The binder covers a surface of a thiol reductase thioredoxin from a Marinimicrobia bacterium that comprises an exposed β-strand edge, an adjacent helical patch rich in aromatic side chains, and the surrounding loops. All structures and effects on binding described here come from a predictive model, and none from an experiment.

Target sequence: MITDHDSYTWFPKQYDAYHPDLNGFDSTNLKKISIKIFMGTWCHDSKREVPRLYKILDELYYDYENFEIIGLTKDKKGYFQDYATFGITNTPTFIFYRGDIEIGRIIEKPVGTLESHIQNILKGKL

Starting design, an 86-residue minibinder: QSFSELLDAARRFLLAAADSDDEVSFISFNPSDVYNAGGKFSEKVYILVDKESLKDPEFREEAARLAAEILYAIMYRFERRERRRR

The predicted pose of the binder on its target:
């Protein structure tokens, strides 16, 4: 009954359904921003927010050259001590950098809409 | 590229990683290594795994599915973005 098809369609469904409001979005600084995201495909919040992030970035024509997506397994039989240097406590975690400097992060859920939370980070309000 | 093909590729990649002599905290995928696309994929994809944990076949399968789902997502939105180029 449930197939592998069902387990991977979460992204198309969320991506296609999300319509971000970007009319006032100031993308001037986006070119200087690198992004690192930690997620698990077993995580409901990841399955909601990751497609939305991709939709926003795609509509802004973000250059993914400086984008890293890091998948985390649910079964933590191995130790993830090295991940502590990033301070990952929950998934998803979206970390925004200008150069080597972290300028903000979104953990689990945005404050407000995802696009407005990102805008605030990019404007330096966080 | 079907999800089943991506999953099989991820399984092979993780099995090879488990057999390597390197201590690895990260496993990176190049989408071109598992997906024959004419376009460019710029994002870097990693699966955070401990090498000792890859000895467990249940863990390897979990990691393979994680990788395949991420790769499928990247391919899906890339193909849609290419079609909408404006």
């Amino acid at each position: 009954m449930i197939t592998d098809h069902d387990s991977y369609t979460w992204f198309p469904k969320q991506y296609d359904a999300y319509h971000p409001d970007l009319n006032g979005f100031d993308s001037t600084n986006l070119k200087k921003i690198s992004i690192k995201i930690f997620m698990g495909t077993w995580c409901h919040d990841s399955k909601r927010e990751v497609p939305r992030l991709y939709k926003i970035l795609d509509e802004l024509y973000y250059d993914y050259e400086n984008f890293e997506i890091i998948g985390l397994t649910k079964d933590k039989k191995g130790y993830f001590q090295d991940y502590a240097t990033f301070g990952i406590t929950n998934t998803p975690t979206f970390i925004f950098y200008r150069g080597d400097i972290e300028i903000g992060r979104i953990i689990e859920k945005p404050v407000g809409t995802l696009e407005s939370h990102i805008q605030n980070i990019l404007k330096g309000k966080l | 590229q079907s999800f089943s093909e991506l999953l099989d590729a991820a399984r092979r990649f993780l099995l090879a990683a488990a057999d390597s002599d390197d201590e690895v905290s990260f496993i990176s995928f190049n989408p071109s290594d598992v997906y024959n696309a004419g376009g460019k994929f710029s994002e870097k994809v990693y699966i955070l795994v401990d090498k000792e944990s890859l000895k467990d076949p249940e863990f390897r399968e979990e990691a393979a599915r994680l990788a395949a789902e991420i790769l499928y997502a990247i391919m899906y939105r890339f193909e849609r973005r290419e079609r909408r180029r404006r």

The binder's second strand pairs with the target's strand edge, with binder Lys44, Tyr46 and Leu48 forming backbone hydrogen bonds to target Phe67, Ile69 and Gly71. Its third helix runs from target Thr73, past Thr41 and Phe11, to Asp16 and Asp58, which form salt bridges with binder Arg80 and Arg77, respectively. All mutations are in the binder. Each trial is made on, and compared with, the baseline, meaning the best design so far.

In trial 1, Glu43Asp + Leu48Val + Arg80Asn leaves predicted binding essentially unchanged. Val48 keeps the backbone bond to target Gly71 and the contact with Leu72, but no longer reaches target Ile70, Phe80 or Tyr83. Asn80 gives up the salt bridge to target Asp16. These lost contacts appear dispensable here, and the starting design remains the baseline.

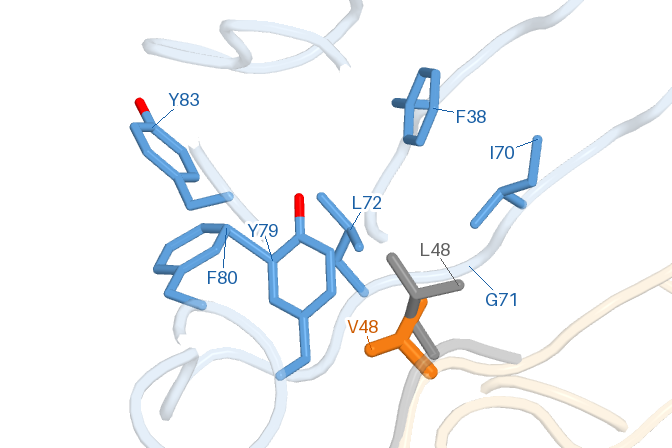
Leu48Val near target Ile70, Leu72 and Tyr83, with the old side chain in gray, the new one in orange and target residues in blue. Here and below, any dashes link polar atoms that lie close in one sampled model; some don't hold up in repeat predictions, and the text doesn't count them.

Trial 2, Ile47Tyr + Ala73Trp + Tyr76Val, is predicted to be tolerated. Whereas Ala73 meets only target Phe11, tryptophan spreads across a largely hydrophobic pocket that includes target Trp10, Met39, Val50, Tyr54 and Ile69. Val76, however, loses the tyrosine's contact with target Phe11 and its hydrogen bond to Asp16. Gain and loss may cancel.

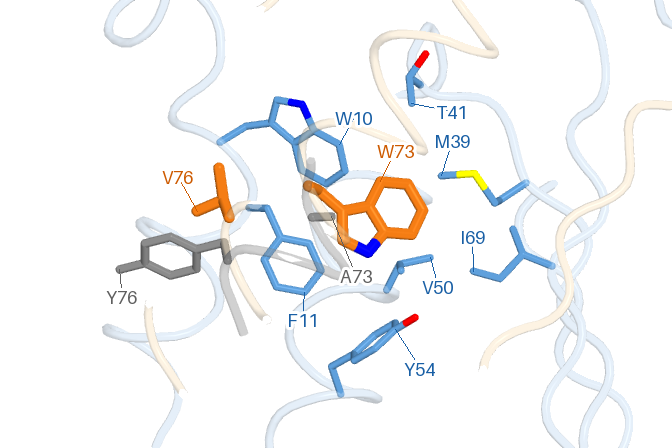
Ala73Trp + Tyr76Val with target Trp10, Phe11, Met39 and Tyr54.

With Lys44Val + Glu62Leu, in trial 3, predicted binding is about the same. Val44 loses contact with target Glu68 but preserves the strand pairing, which is made by backbone atoms. Leu62 lets go of target Thr73 and the Lys74 backbone, suggesting that this loop attachment is not essential.

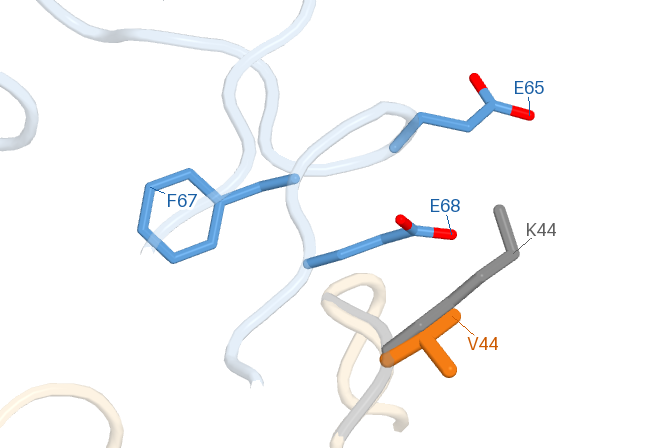
Lys44Val beside target Glu65, Phe67 and Glu68.

Trial 4 introduces Asp56Trp + Arg77Leu, and the computed effect is neutral. Position 56 stays off the interface. Leu77 retains the arginine's contacts with target Phe11, Tyr15 and Tyr54 without the salt bridge to Asp58, so a nonpolar side chain seems sufficient among these rings.

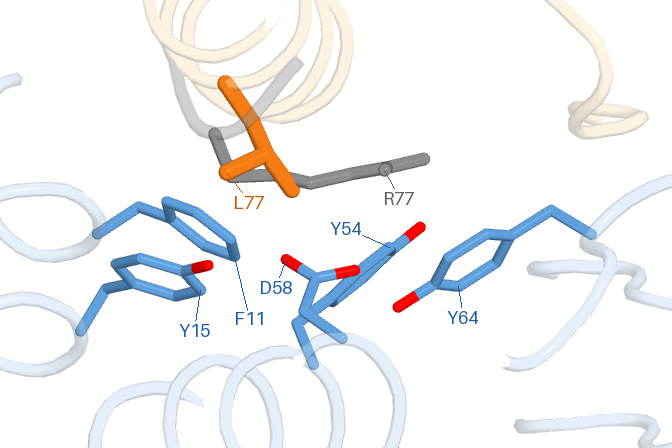
Arg77Leu with target Phe11, Tyr15, Tyr54 and Asp58.

In trial 5, Ser25Ala + Leu48Ser + Leu66Tyr is predicted to bind worse. Ser48 loses the backbone bond to target Gly71 and the hydrophobic contacts with Ile70, Leu72 and Tyr83. Tyr66 adds hydrogen bonds to the target backbone at Met39 and Leu72, but binder positions 59, 62 and 66 all separate from target Thr73. Ala25 makes no lasting contact. Either the small polar residue at 48 or the added bulk at 66 could be responsible.

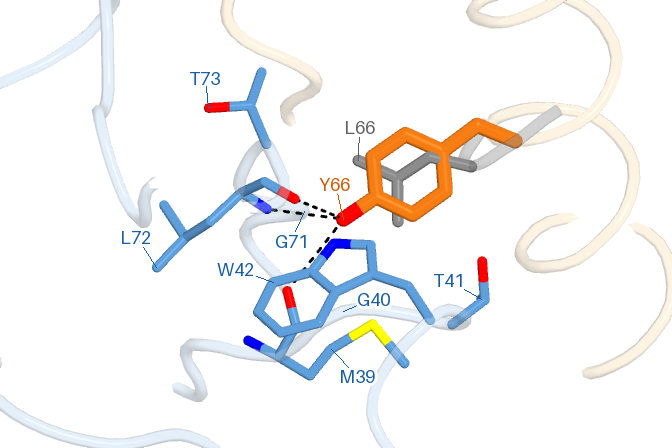
Leu66Tyr among target Met39, Thr41, Leu72 and Thr73.

Ser25Asn + Glu43Phe + Arg81Met, in trial 6, scores about level with the baseline. Phe43 still rests against target Tyr64, although its backbone bond to that residue disappears, as does the one between binder Lys44 and target Phe67. Met81 stays beside target Asp58 and also reaches Tyr61, which may compensate. Asn25 does not engage the target.

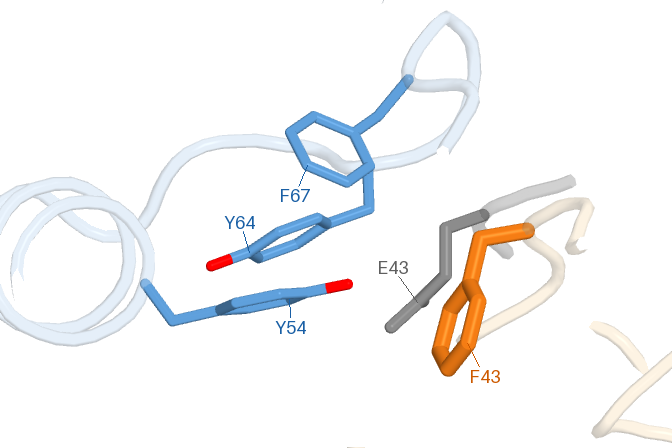
Glu43Phe near target Tyr54, Tyr64 and Phe67.

Trial 7 combines Glu69Gln + Ala73Phe, with predicted binding unchanged. Gln69 keeps the hydrogen bond to target Thr41 and adds one to the Ser7 backbone. Phe73 enters the pocket that tryptophan occupies in trial 2, this time with binder Tyr76 intact. Together, the two trials suggest that the pocket accepts a ring but offers little reward for filling it.

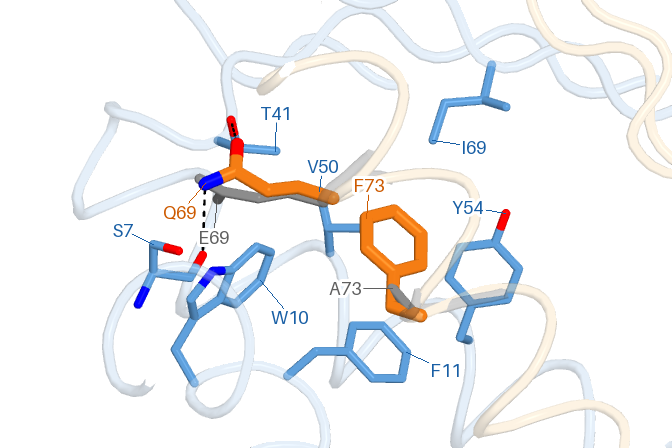
Glu69Gln + Ala73Phe with target Ser7, Trp10, Phe11 and Thr41.

In trial 8, Tyr46Gln + Asp56Asn is predicted to be tolerated. Gln46 trades the ring's contacts with target Glu68 and Ile70 for a hydrogen bond to Glu68, while its backbone pairing persists. Asn56 remains out of contact. The strand apparently does not require an aromatic residue at 46.

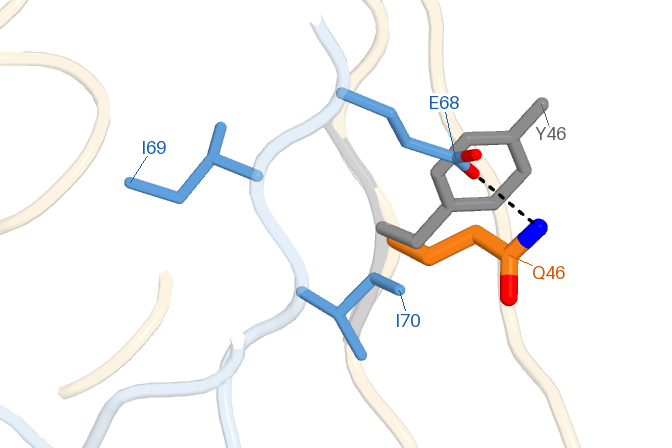
Tyr46Gln alongside target Glu68, Ile69 and Ile70.

Trial 9, Tyr46Leu + Leu48Phe + Arg86Ser, makes little difference to predicted binding. Leu46 maintains the pairing and the contact with target Ile70. Phe48 loses the backbone bond to target Gly71 but, unlike serine, still covers Ile70 and Leu72, and extends to Phe38. Hydrophobic coverage may therefore matter more than that bond. Ser86, at the chain's end, has no stable partner on the target.

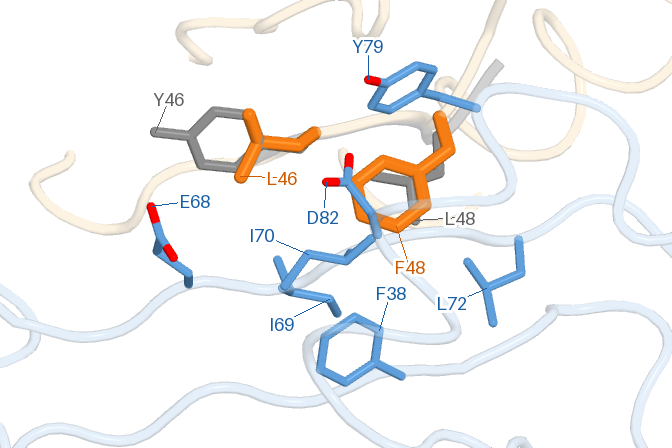
Tyr46Leu + Leu48Phe with target Phe38, Ile70, Leu72 and Asp82.

For Val45Thr + Arg80Met, in trial 10, predicted binding is unchanged. Threonine, similar in shape to valine, lies against the same target Ile69. Met80 exchanges the salt bridge to target Asp16 for contact with Tyr15, again suggesting that the starting design can spare this charge pair. The baseline is still the starting design.

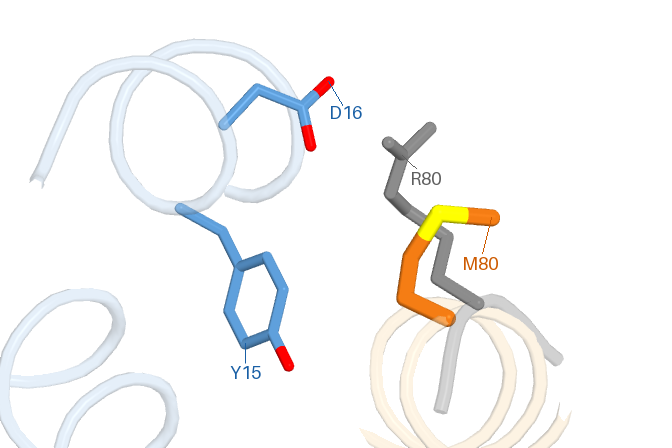
Arg80Met beside target Tyr15 and Asp16.

In trial 11, Phe26Tyr + Leu66Ile + Arg84Tyr improves predicted binding. Of the three positions, only 66 is in consistent contact: isoleucine keeps target Gly71 and Thr73, leaves Gly40, Thr41 and Leu72, and picks up Trp42. Its β-branched shape may suit this surface better, although its contribution cannot be separated from those of the two tyrosines. All three mutations are carried into the new baseline.

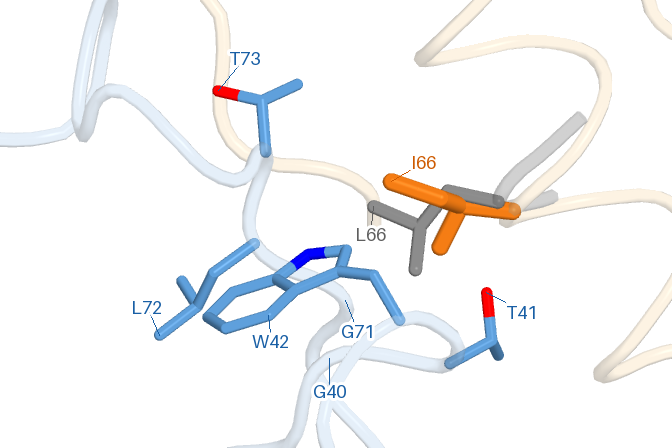
Leu66Ile among target Thr41, Trp42, Gly71 and Thr73.

Trial 12 introduces Tyr46Thr + Arg77Ala and scores above that baseline. Threonine, a good strand former, preserves the backbone pairing and the contact with target Ile70 while adding a hydrogen bond to Glu68. Ala77 still meets target Phe11, Tyr15 and Tyr54 but gives up the salt bridge to Asp58, a residue that binder Arg81 also engages. Elsewhere, binder Ser25 gains a hydrogen bond to target Asp82, and binder Glu43 one to target Tyr54. The smaller side chains may let the binder settle more favorably. Both mutations join the baseline.

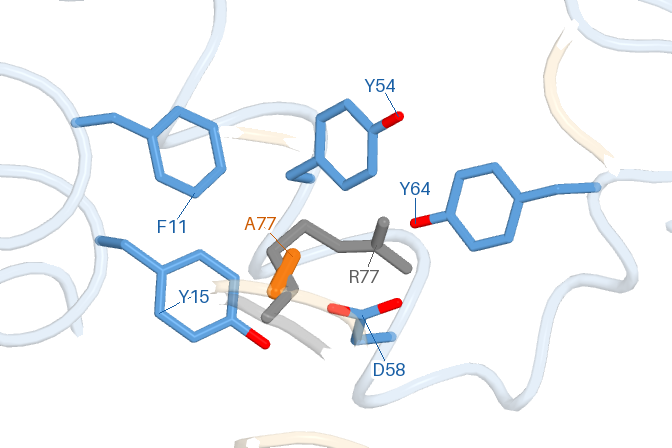
Arg77Ala with target Phe11, Tyr15, Tyr54 and Asp58.

With Tyr26Leu + Glu43Tyr + Leu48Val, in trial 13, predicted binding is reduced. Leu26 keeps its contact with target Tyr83, but Val48 loses target Ile70, and Tyr43 loses the hydrogen bond to target Tyr54. The backbone bond from binder Lys44 to target Phe67 also opens. Similar changes at 43 and 48 are tolerated in trials 1 and 6, so the cost may depend on their combination or on the altered baseline.

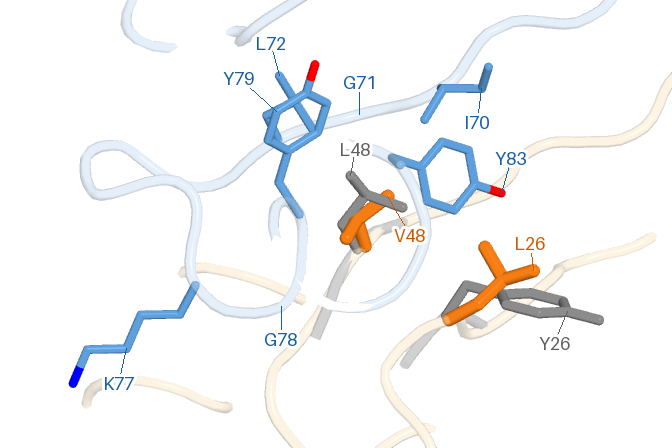
Tyr26Leu + Leu48Val near target Ile70, Leu72, Tyr79 and Tyr83.

Ala77Tyr + Arg81Lys, in trial 14, is computed to be unfavorable. Tyr77 touches target Phe11 and Tyr15 but not Tyr54, and Lys81, despite its positive charge, does not retain the salt bridge to target Asp58. Distant hydrogen bonds also vanish, from binder Ser25 to target Asp82 and from binder Leu48 to target Gly71. One interpretation is that the rigid ring at 77 displaces the whole binder.

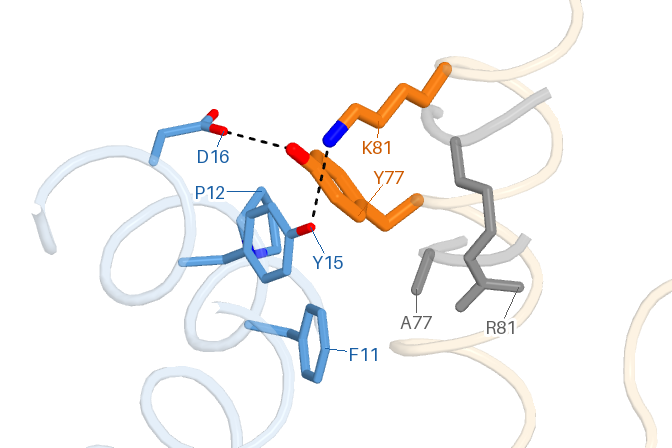
Ala77Tyr + Arg81Lys near target Phe11 and Tyr15, with the old binder superimposed on the new pose.

Trial 15, Ser42Asn + Ile74Val, is predicted to be tolerated. Asn42 stays against target Tyr64 and Glu65 and adds a hydrogen bond to the Asp63 backbone, whereas the shorter Val74 only grazes target Ile69. These modest changes may offset each other, and neither is kept.

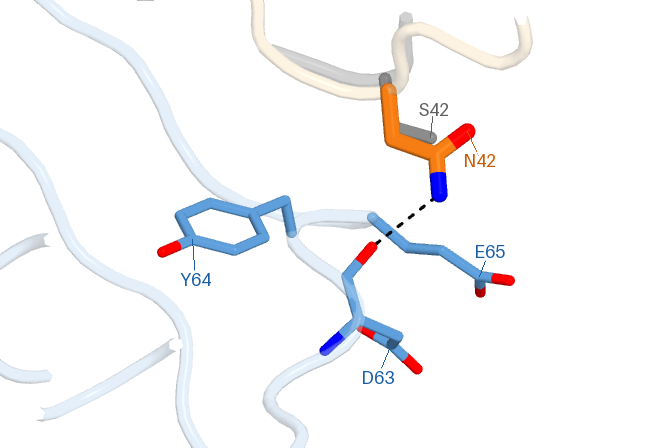
Ser42Asn beside target Asp63, Tyr64 and Glu65.

In trial 16, Ser25Arg + Glu43Leu scores below the baseline. Arg25 replaces a hydrogen bond to target Asp82 with a salt bridge. Leu43 keeps only target Phe67, losing Tyr54 and Tyr64, and the neighboring binder Lys44 again loses its backbone bond to Phe67. Loosening at the start of the paired strand plausibly outweighs the new charge pair.

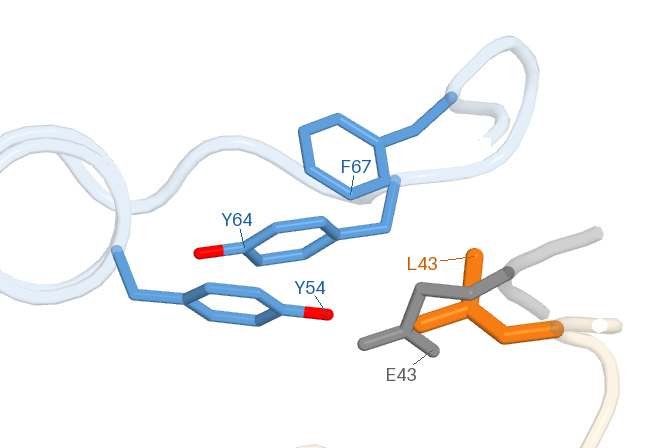
Glu43Leu with target Tyr54, Tyr64 and Phe67.

Trial 17 combines Glu43Gln + Leu48Gln + Glu69Pro and is predicted to be damaging. Gln43 reproduces the glutamate's contacts, making the other two mutations likelier causes. Gln48 places a polar amide near target Ile70 and Leu72 and loses Tyr79 and Tyr83. Pro69 loses the hydrogen bond to target Trp10 and the contact with Thr41, and, lacking a backbone amide hydrogen, may also distort the binder's helix.

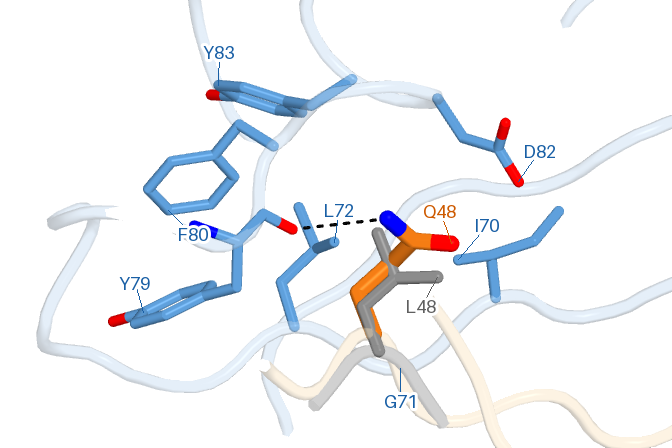
Leu48Gln among target Ile70, Leu72, Tyr79 and Tyr83.

With Ala63Phe + Arg80Ile + Arg81Val, in trial 18, predicted binding is greatly reduced. Phe63, like alanine, only skims target Thr73. Replacing the arginines removes the salt bridges to target Asp16 and Asp58 together, and binder Arg85 loses its bond to the Asp58 backbone. Each arginine can be replaced in the starting design, where binder Arg77 is available to pair with target Asp58. Here the helix end may be left without a charged anchor, and adjacent β-branched residues may destabilize it further.

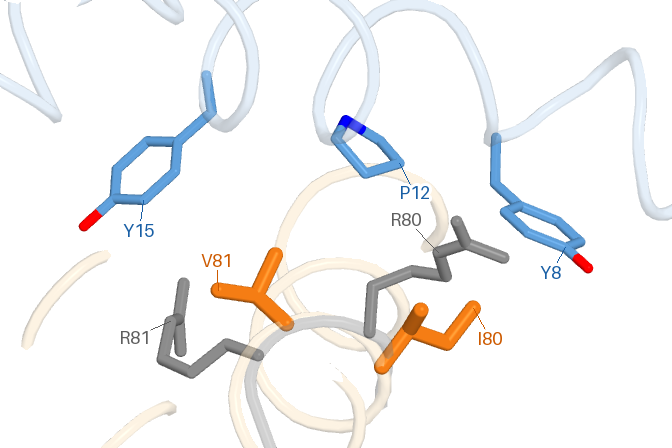
Arg80Ile + Arg81Val with target Tyr8, Pro12 and Tyr15, the old binder being superimposed on the new pose.

The best design overall is that of trial 12, which carries Phe26Tyr + Tyr46Thr + Leu66Ile + Arg77Ala + Arg84Tyr. It is predicted to bind better than the starting design, and its interface is modelled with confidence.

Final sequence: QSFSELLDAARRFLLAAADSDDEVSYISFNPSDVYNAGGKFSEKVTILVDKESLKDPEFREEAARIAAEILYAIMYAFERRERYRR

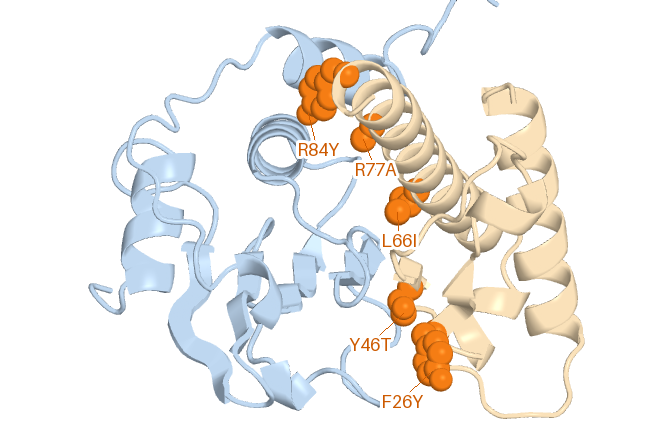
The final complex, with the target in pale blue, the binder in pale orange and side chains that differ from the start as orange spheres.

Against this target, the predictions favor a binder that pairs a strand with target Phe67 to Gly71 and lays a helix across the aromatic patch. Binder positions 44, 46 and 48 carry the pairing. Position 44 tolerates valine, and 46 accepts varied side chains, with threonine meeting both target Glu68 and Ile70. Position 48 appears to want a sizeable hydrophobic residue, such as leucine or phenylalanine. In the best design, binder Glu43 and Ser25 flank this pairing with hydrogen bonds to target Tyr54 and Asp82.

On the binder's helix, the favored combination has isoleucine at 66, alanine at 77, and arginines at 80 and 81 facing the target's aspartates, while a ring at 73 is optional. Because mutations are always made in groups, these individual preferences are inferences. With that limit, the predictions favor avoiding polar residues at 48, tyrosine at 66 or 77, proline at 69, bulky hydrophobic replacements for Glu43 once it bonds to target Tyr54, and the loss of both salt bridges at the end of the helix.